An arginine projects from a helix of the target, a nitroreductase domain-containing protein, with two tyrosines for neighbours and more arginines nearby. This is the patch that our 92-residue helical minibinder faces. Every structure and binding outcome described here is computed, and none has been measured in a laboratory.

Target sequence: MLQRRSIRAFLDDPVDRRTLEKICTAARRAPSGANLQPGKFHVLTGTNLDALKTQLTLAHTSGQEIDLEYSYFPEPMPAALKDRQRAAGYALYGAQGIERRDVKGRREQFAQNYLFFNAPVGVVVTIDRNMGKGCFMDMGMAVMTFLLAAEDAGLGATGIGAIANYGAVVHRELVLPEDEMIVCGIALGLPDIAAPINQFWTDRAELAEYSNFYGFNTLEEEEP

Starting binder: MKKIKVNKIDWESQGLEEIYDLLFDVLDEMFFSLGDSEDIRAYFRLADLYEKAKERIAKGEKKFDKEDLKEFKELVEYLAENRESMKDFLIL

Backbone model:
Amino acid sequence: MLQRRSIRAFLDDPVDRRTLEKICTAARRAPSGANLQPGKFHVLTGTNLDALKTQLTLAHTSGQEIDLEYSYFPEPMPAALKDRQRAAGYALYGAQGIERRDVKGRREQFAQNYLFFNAPVGVVVTIDRNMGKGCFMDMGMAVMTFLLAAEDAGLGATGIGAIANYGAVVHRELVLPEDEMIVCGIALGLPDIAAPINQFWTDRAELAEYSNFYGFNTLEEEEP
Amino acid sequence: MKKIKVNKIDWESQGLEEIYDLLFDVLDEMFFSLGDSEDIRAYFRLADLYEKAKERIAKGEKKFDKEDLKEFKELVEYLAENRESMKDFLIL
Repeated sequence: MLQRRSIRAFLDDPVDRRTLEKICTAARRAPSGANLQPGKFHVLTGTNLDALKTQLTLAHTSGQEIDLEYSYFPEPMPAALKDRQRAAGYALYGAQGIERRDVKGRREQFAQNYLFFNAPVGVVVTIDRNMGKGCFMDMGMAVMTFLLAAEDAGLGATGIGAIANYGAVVHRELVLPEDEMIVCGIALGLPDIAAPINQFWTDRAELAEYSNFYGFNTLEEEEP
Repeated sequence: MKKIKVNKIDWESQGLEEIYDLLFDVLDEMFFSLGDSEDIRAYFRLADLYEKAKERIAKGEKKFDKEDLKEFKELVEYLAENRESMKDFLIL
């Protein structure tokens, strides 16, 4: 758990279907409200993954209008969250030697999301379009369980929010039911540990910024 | 922290290197605010203008193209008027 991190560079080795089935099975054990088990994993490899990558890349490079199916970021973005986002981005690009003024390099690195970072396996995560925030939270727990199961199997993985920018492309390529909404992607494969993009850590907030404890005694004067 | 007073920009008098630096400052502030299609579209257009300015500097040019400058101005004004995340940076 504490050693897991997003892997964004992969070896070419394929991942066998039995391993992927075990990971998906483990992910389904994530808790959910009323045991509703919301959402689906659409697992792609080979020519099906290549076709999806091609169409996503074409949409991005041709300047196709972004059509997000849900809002991820608050508007306006609070300054503290914006600072965290900037720090994480600079760590990612800095690890690869992409300088701050290299706007083209930053765009090219961002576009790797649409190639699933050249992983041998891509996963598209969907949820029923009519499900609310509770089920969306449950899907997040299933995605995290998926990532942990992948690490337990010796694989690396990363979530890819950018896939949702071109939901219509994903829908068309996978022939998804109209009632499914694209949540995110996952890139999955054997990690290329030596790759610079895999050799950095992002900061985490101090405990007091995100945790509050109630019902613990304060020191009281008991002295005579 | 750099702040840009949008109404004080003399667009016509600025040289290419000044425009190039201004494009970067706007792009750098926007870099991680690519959450909706209008922001992303504006970022892509600004990034395109940035690369054009970089190329023209490499050719030794001293002024940015008038149509590109007009587009840059319109994008900056759009951001200053419509984006809460940019209000502390682009001052009307």

That arginine is the target's R106. The binder's first helix lies against it and also reaches target K82, R86, R100 and R101, while the second helix meets target H60, E65, I66 and R107. Each mutant is made from the current lead and compared with it, beginning with the starting binder.

Does the F32E and S37I mutant bind more tightly than the current lead? No, it is predicted to bind about as tightly, so the lead stays. On the first helix, F32 lies against target Q85, R86, G89 and Y90. E32 trades these for a hydrogen bond to target Y93 and a salt bridge with R106. On the second helix, I37 keeps serine's contact with target I66 but loses E65. The new polar contacts may roughly repay the lost packing.

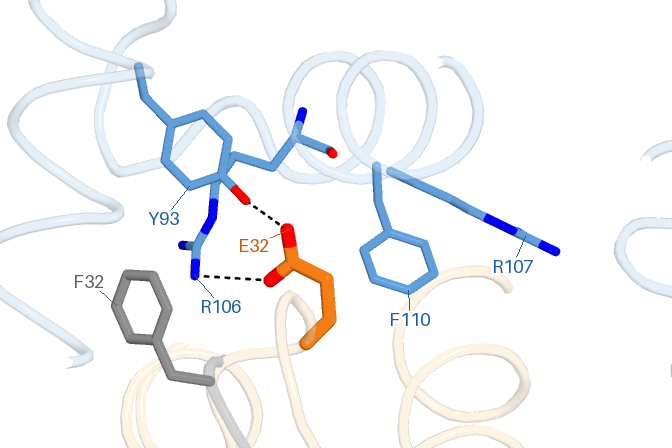
F32E with the old binder overlaid on the new pose, showing the old side chain in gray, the new one in orange and target Y93, R106, R107 and F110 in blue. Each close-up shows one of several predicted models, with close polar atoms joined by dashes; the text goes by what most predictions agree on, which may be fewer bonds.

Would swapping the current lead for the L27F and D28S mutant improve our binder? No, the prediction is a setback. Both edits lie on the first helix, where position 27 touches target V103 with either side chain. D28 hydrogen bonds to target Y90 and pairs its charge with R100 and R106, whereas the short, neutral serine only grazes Y90 and R106. Losing the acid is the likelier cause.

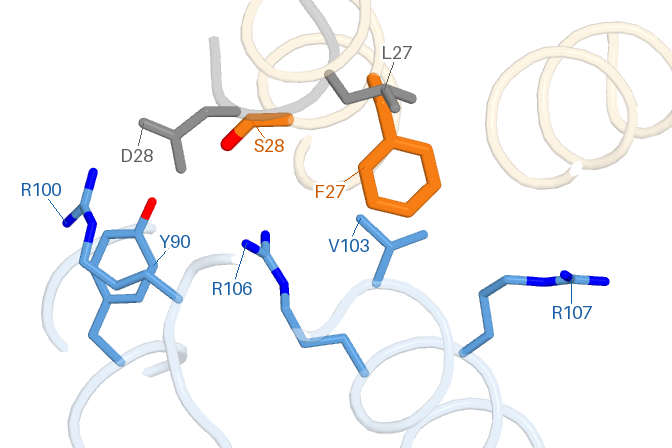
D28S and L27F beside target Y90, R100, V103, R106 and R107.

Suppose we drop the F24Q and F31D mutant: would we miss a better binder? No, predicted binding declines. F24, on the first helix, rests on target R100 and R101, and glutamine keeps only R101. F31 leans on target Y93 and R106, while D31 hydrogen bonds to Y90 and pairs with R106. The binder also shifts, so that D28 loses its bonds to target Y90 and R106, and D21 its salt bridge with target R101. The new acid may simply be taking over a neighbour's partners.

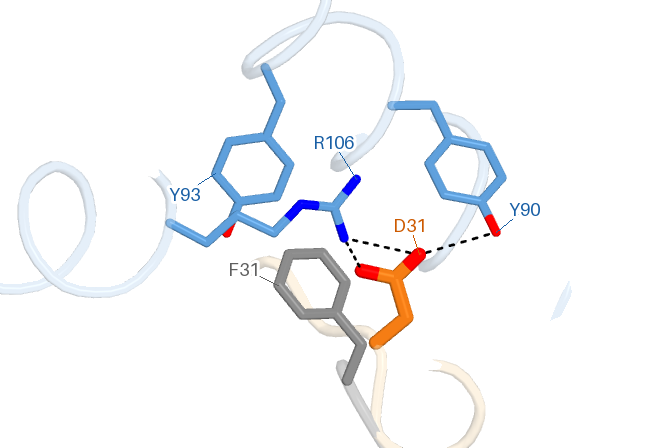
F31D with target Y90, Y93 and R106.

Does the mutant carrying D28F and R41H hold the target more tightly than the current lead? No, it is expected to hold less tightly. The edits remove the acid that links to target Y90, R100 and R106, along with the second-helix arginine that pairs with target E65. The mutant cannot be placed reliably on the target, so we cannot say what the new side chains touch. The lost charge pairs are a plausible explanation.

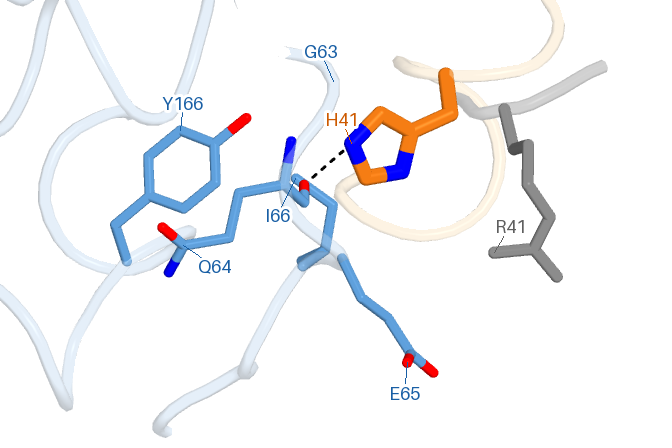
R41H near target G63, Q64, E65, I66 and Y166.

Would moving to the G35M and Y50W mutant be an improvement? No, it is modelled as a step back. G35, in the loop after the first helix, only brushes target L68, while methionine reaches target F73. On the second helix, W50 still meets target V103 but lacks tyrosine's hydrogen bond to the backbone of R101. Binder F32 also slips off target Q85. These losses may outweigh the new loop contact.

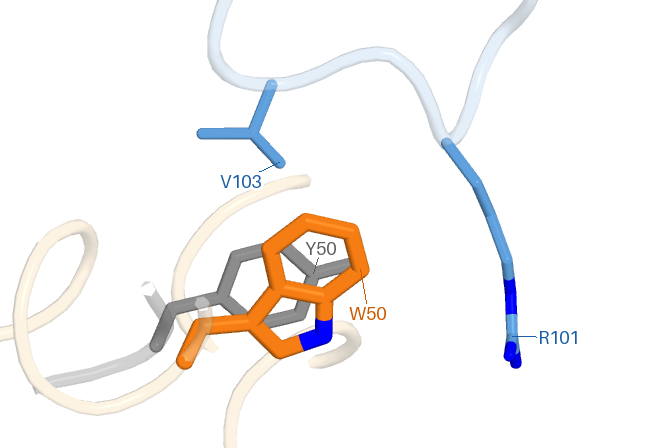
Y50W with target R101 and V103.

If we leave out the F31E and G35Y mutant, do we miss a better binder? Yes, it is predicted to bind better, and it becomes the current lead. Like the phenylalanine before it, E31 lies against target Y93, but it also hydrogen bonds to that tyrosine and forms a salt bridge with R106. Y35 sets a ring against target F73, where glycine has no side chain to offer. Elsewhere, binder F24 gains target V103 and binder F32 loses target G89. Either edit could account for the gain.

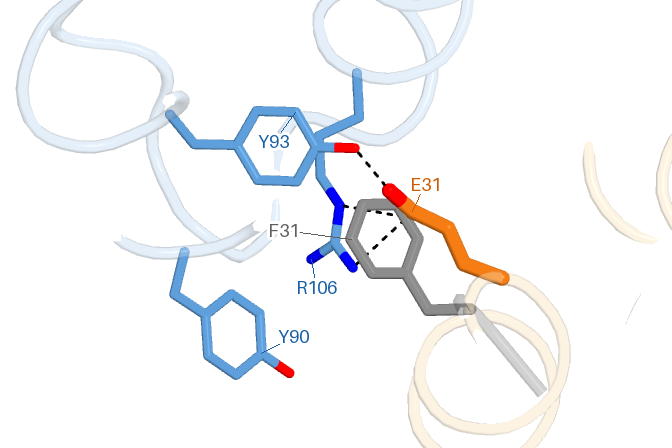
F31E among target Y90, Y93 and R106.

Does the E31F and K66E mutant bind more tightly than this new lead? No, less tightly, by prediction. Restoring F31 keeps nonpolar contact with target Y93 and R106 but gives up the hydrogen bond and the salt bridge. Binder position 66, on the third helix, has no lasting contact with the target in either form. This suggests that E31 itself contributes, although an indirect effect of the charge reversal at 66 remains possible.

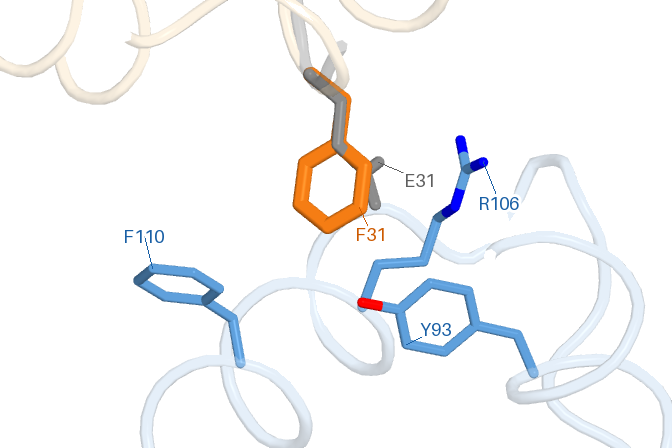
E31F with target Y93, R106 and F110.

Would trading the current lead for the D21Q and E29Y mutant help? No, the computed result is a setback. Each edit removes an acid from the first helix. Q21 offers target R101 a neutral hydrogen bond in place of a salt bridge. E29 pairs with target K82 and R86, which Y29 hardly reaches. So basic a surface probably prefers the negative charges, though we cannot divide the cost between the edits.

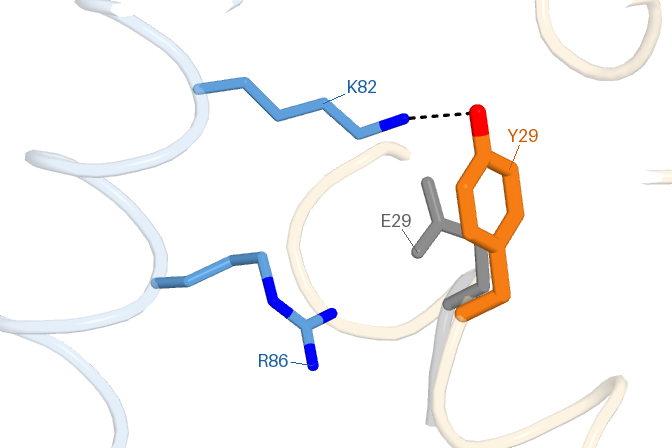
E29Y beside target K82 and R86.

Would discarding the D21K and Y35F mutant cost us a better binder? No, predicted binding falls sharply. K21 puts a positive charge where aspartate pairs with target R101, and it finds no stable partner. F35 lacks tyrosine's hydroxyl but still rests on target F73. The binder shifts, and its S37 loses hold of target E65 and the backbone of I66. Repulsion at position 21 is a reasonable suspect, but the missing hydroxyl may matter too.

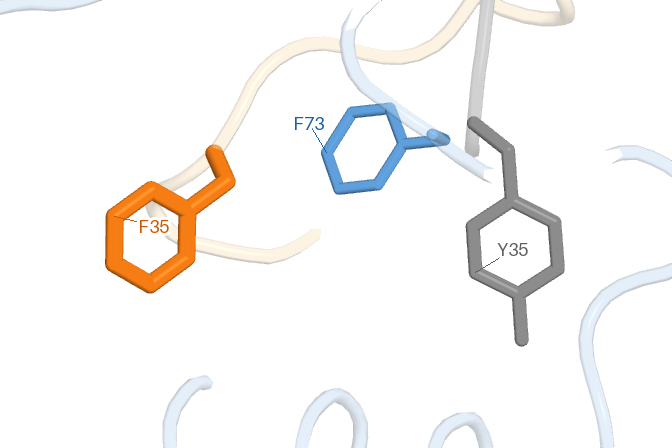
Y35F against target F73, with the old binder overlaid on the new pose.

Is the S33Y and Y50M mutant a tighter binder than the current lead? No, it is predicted to be far weaker. In the loop, Y33 settles against target K82, which serine only skims, but binder E29 loses its salt bridge with that lysine. M50 retains target V103 and gives up the hydrogen bond to the backbone of R101. Added packing seems a poor exchange for these polar links.

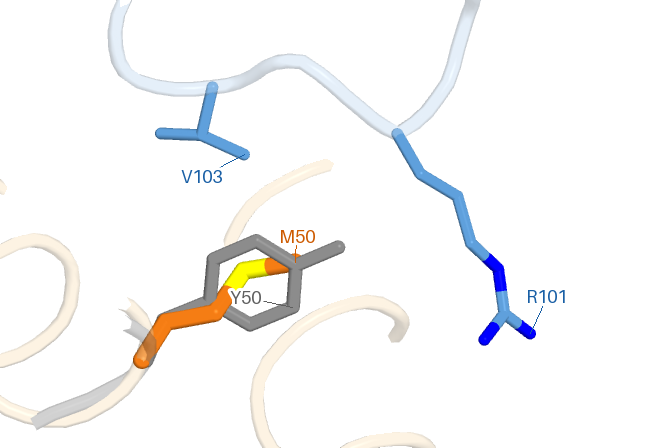
Y50M with target R101 and V103.

Would replacing the current lead with the E31A and Y50F mutant move us forward? No, the prediction is a step backward. Alanine gives up glutamate's bonds to target Y93 and R106 and makes only glancing contact with the arginine. F50 lies against target R101 and V103, but without a hydroxyl it cannot make tyrosine's backbone hydrogen bond. Tryptophan, methionine and phenylalanine all lose that bond, which hints at its value, though each comes with a second edit.

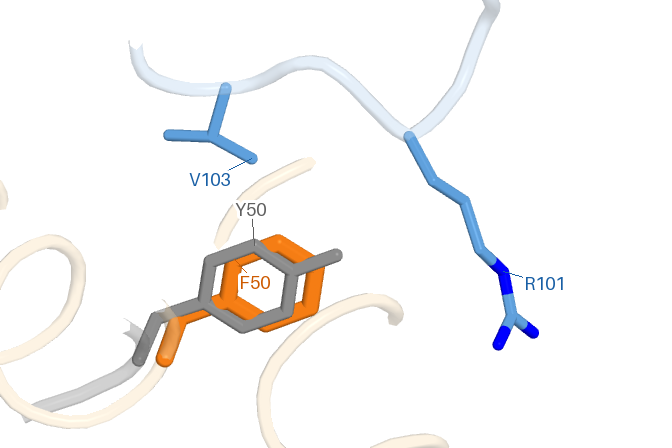
Y50F with target R101 and V103.

Say we set aside the D21W and Y35W mutant: are we passing up a better binder? No, its modelled binding is much worse. W21 lies against target R101 but cannot replace aspartate's salt bridge. W35 loses tyrosine's contact with target F73 and only brushes I66 and L68, perhaps because the larger ring fits poorly. New contacts from binder E84 and S85 to target E75 apparently do not compensate.

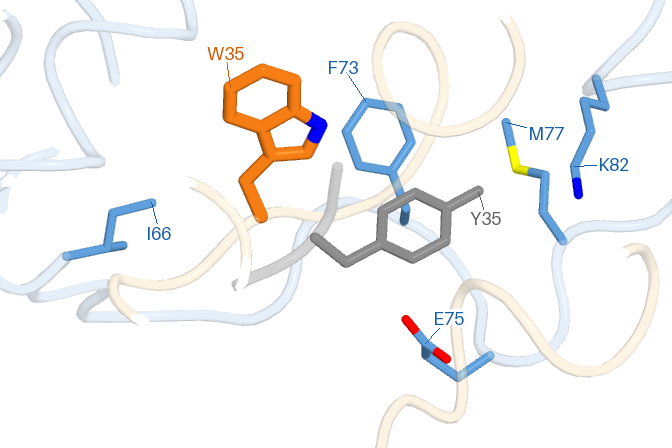
Y35W with target I66, F73, E75, M77 and K82.

Does the F32W and I40Y mutant bind more tightly than the current lead? Yes, it is predicted to bind more tightly, and it takes over as the lead. W32 keeps phenylalanine's contacts with target Q85, R86 and Y90, extends to G89 and Y93, and hydrogen bonds to Y90. A glycine in a helix leaves a hollow, so target G89 may make room for the broad indole ring. On the second helix, Y40 meets target I66 as isoleucine does. The contacts point toward W32, but the edits are not tested apart.

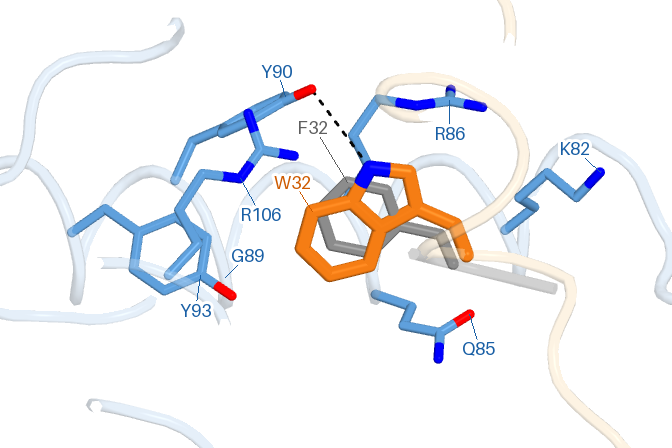
F32W among target K82, Q85, R86, G89, Y90, Y93 and R106.

Would switching to the D21E and W32F mutant improve on that lead? No, it is a predicted setback. E21 preserves the salt bridge with target R101. F32 picks up target K82 but loses G89, Y93 and the hydrogen bond to Y90. Binder Y35 gains target S71 and P74, while binder S37 and Y43 lose their target contacts. The result fits a preference for tryptophan at 32, though the longer acid at 21 may share the cost.

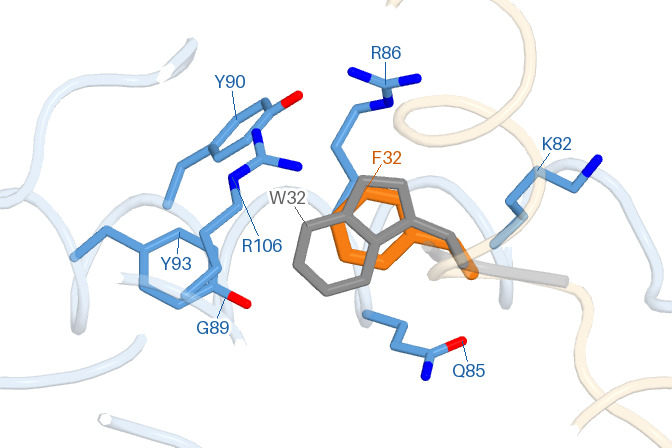
W32F among target K82, Q85, R86, G89, Y90, Y93 and R106.

If we drop the E31D and R41K mutant, does a better binder go with it? No, binding is expected to decline, even though both edits conserve charge. D31 still pairs with target R106 but, being a carbon shorter, no longer reaches Y93. Binder W32 also loses its hydrogen bond to target Y90. Position 41 scarcely meets target E65 with either side chain, so the acid's length is the likelier explanation.

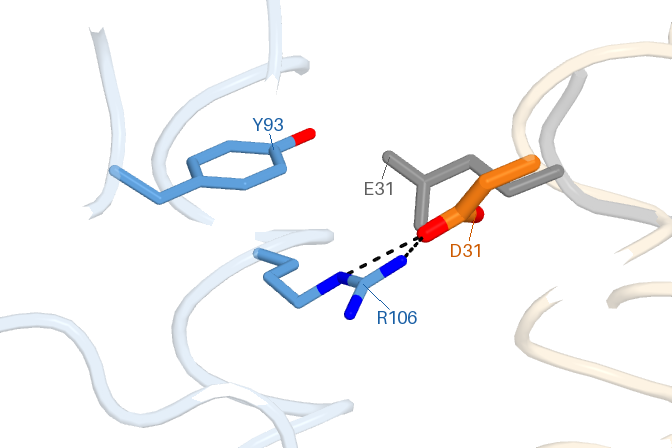
E31D with target Y93 and R106.

The best design of the series carries F31E, F32W, G35Y and I40Y. It is predicted to bind far better than the starting binder, and its interface is modelled with confidence.

Final binder: MKKIKVNKIDWESQGLEEIYDLLFDVLDEMEWSLYDSEDYRAYFRLADLYEKAKERIAKGEKKFDKEDLKEFKELVEYLAENRESMKDFLIL

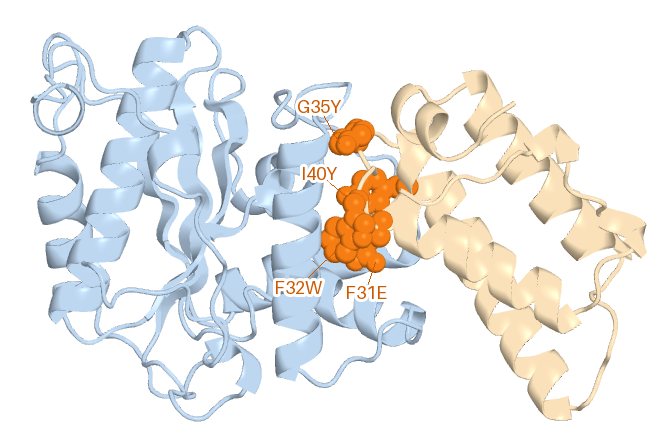
The whole final complex, with the target in pale blue, the binder in pale orange and the side chains that differ from the start as orange spheres.

What, then, does this target want from a binder? The predictions favor an acidic first helix, with D21 facing target R101, D28 facing Y90, R100 and R106, E29 facing K82 and R86, and E31 long enough to span Y93 and R106. They also favor aromatic side chains that fit their sites: tryptophan at 32 over target G89 and Y90, tyrosine at 35 against target F73, and tyrosine at 50 with its hydroxyl on the target backbone at R101. Around these, binder F24 and L27 cover target R100, R101 and V103, binder S37 and Y40 hold the target loop at E65 and I66, and binder Y43, F44, A47 and D48 surround target R107.

Because the edits come in pairs, each single-position preference is an inference. With that caution, the predictions argue against neutralizing or reversing the first helix's interface acids, shortening the acid at 31, enlarging the ring at 35 to tryptophan, or giving up the hydroxyl at 50.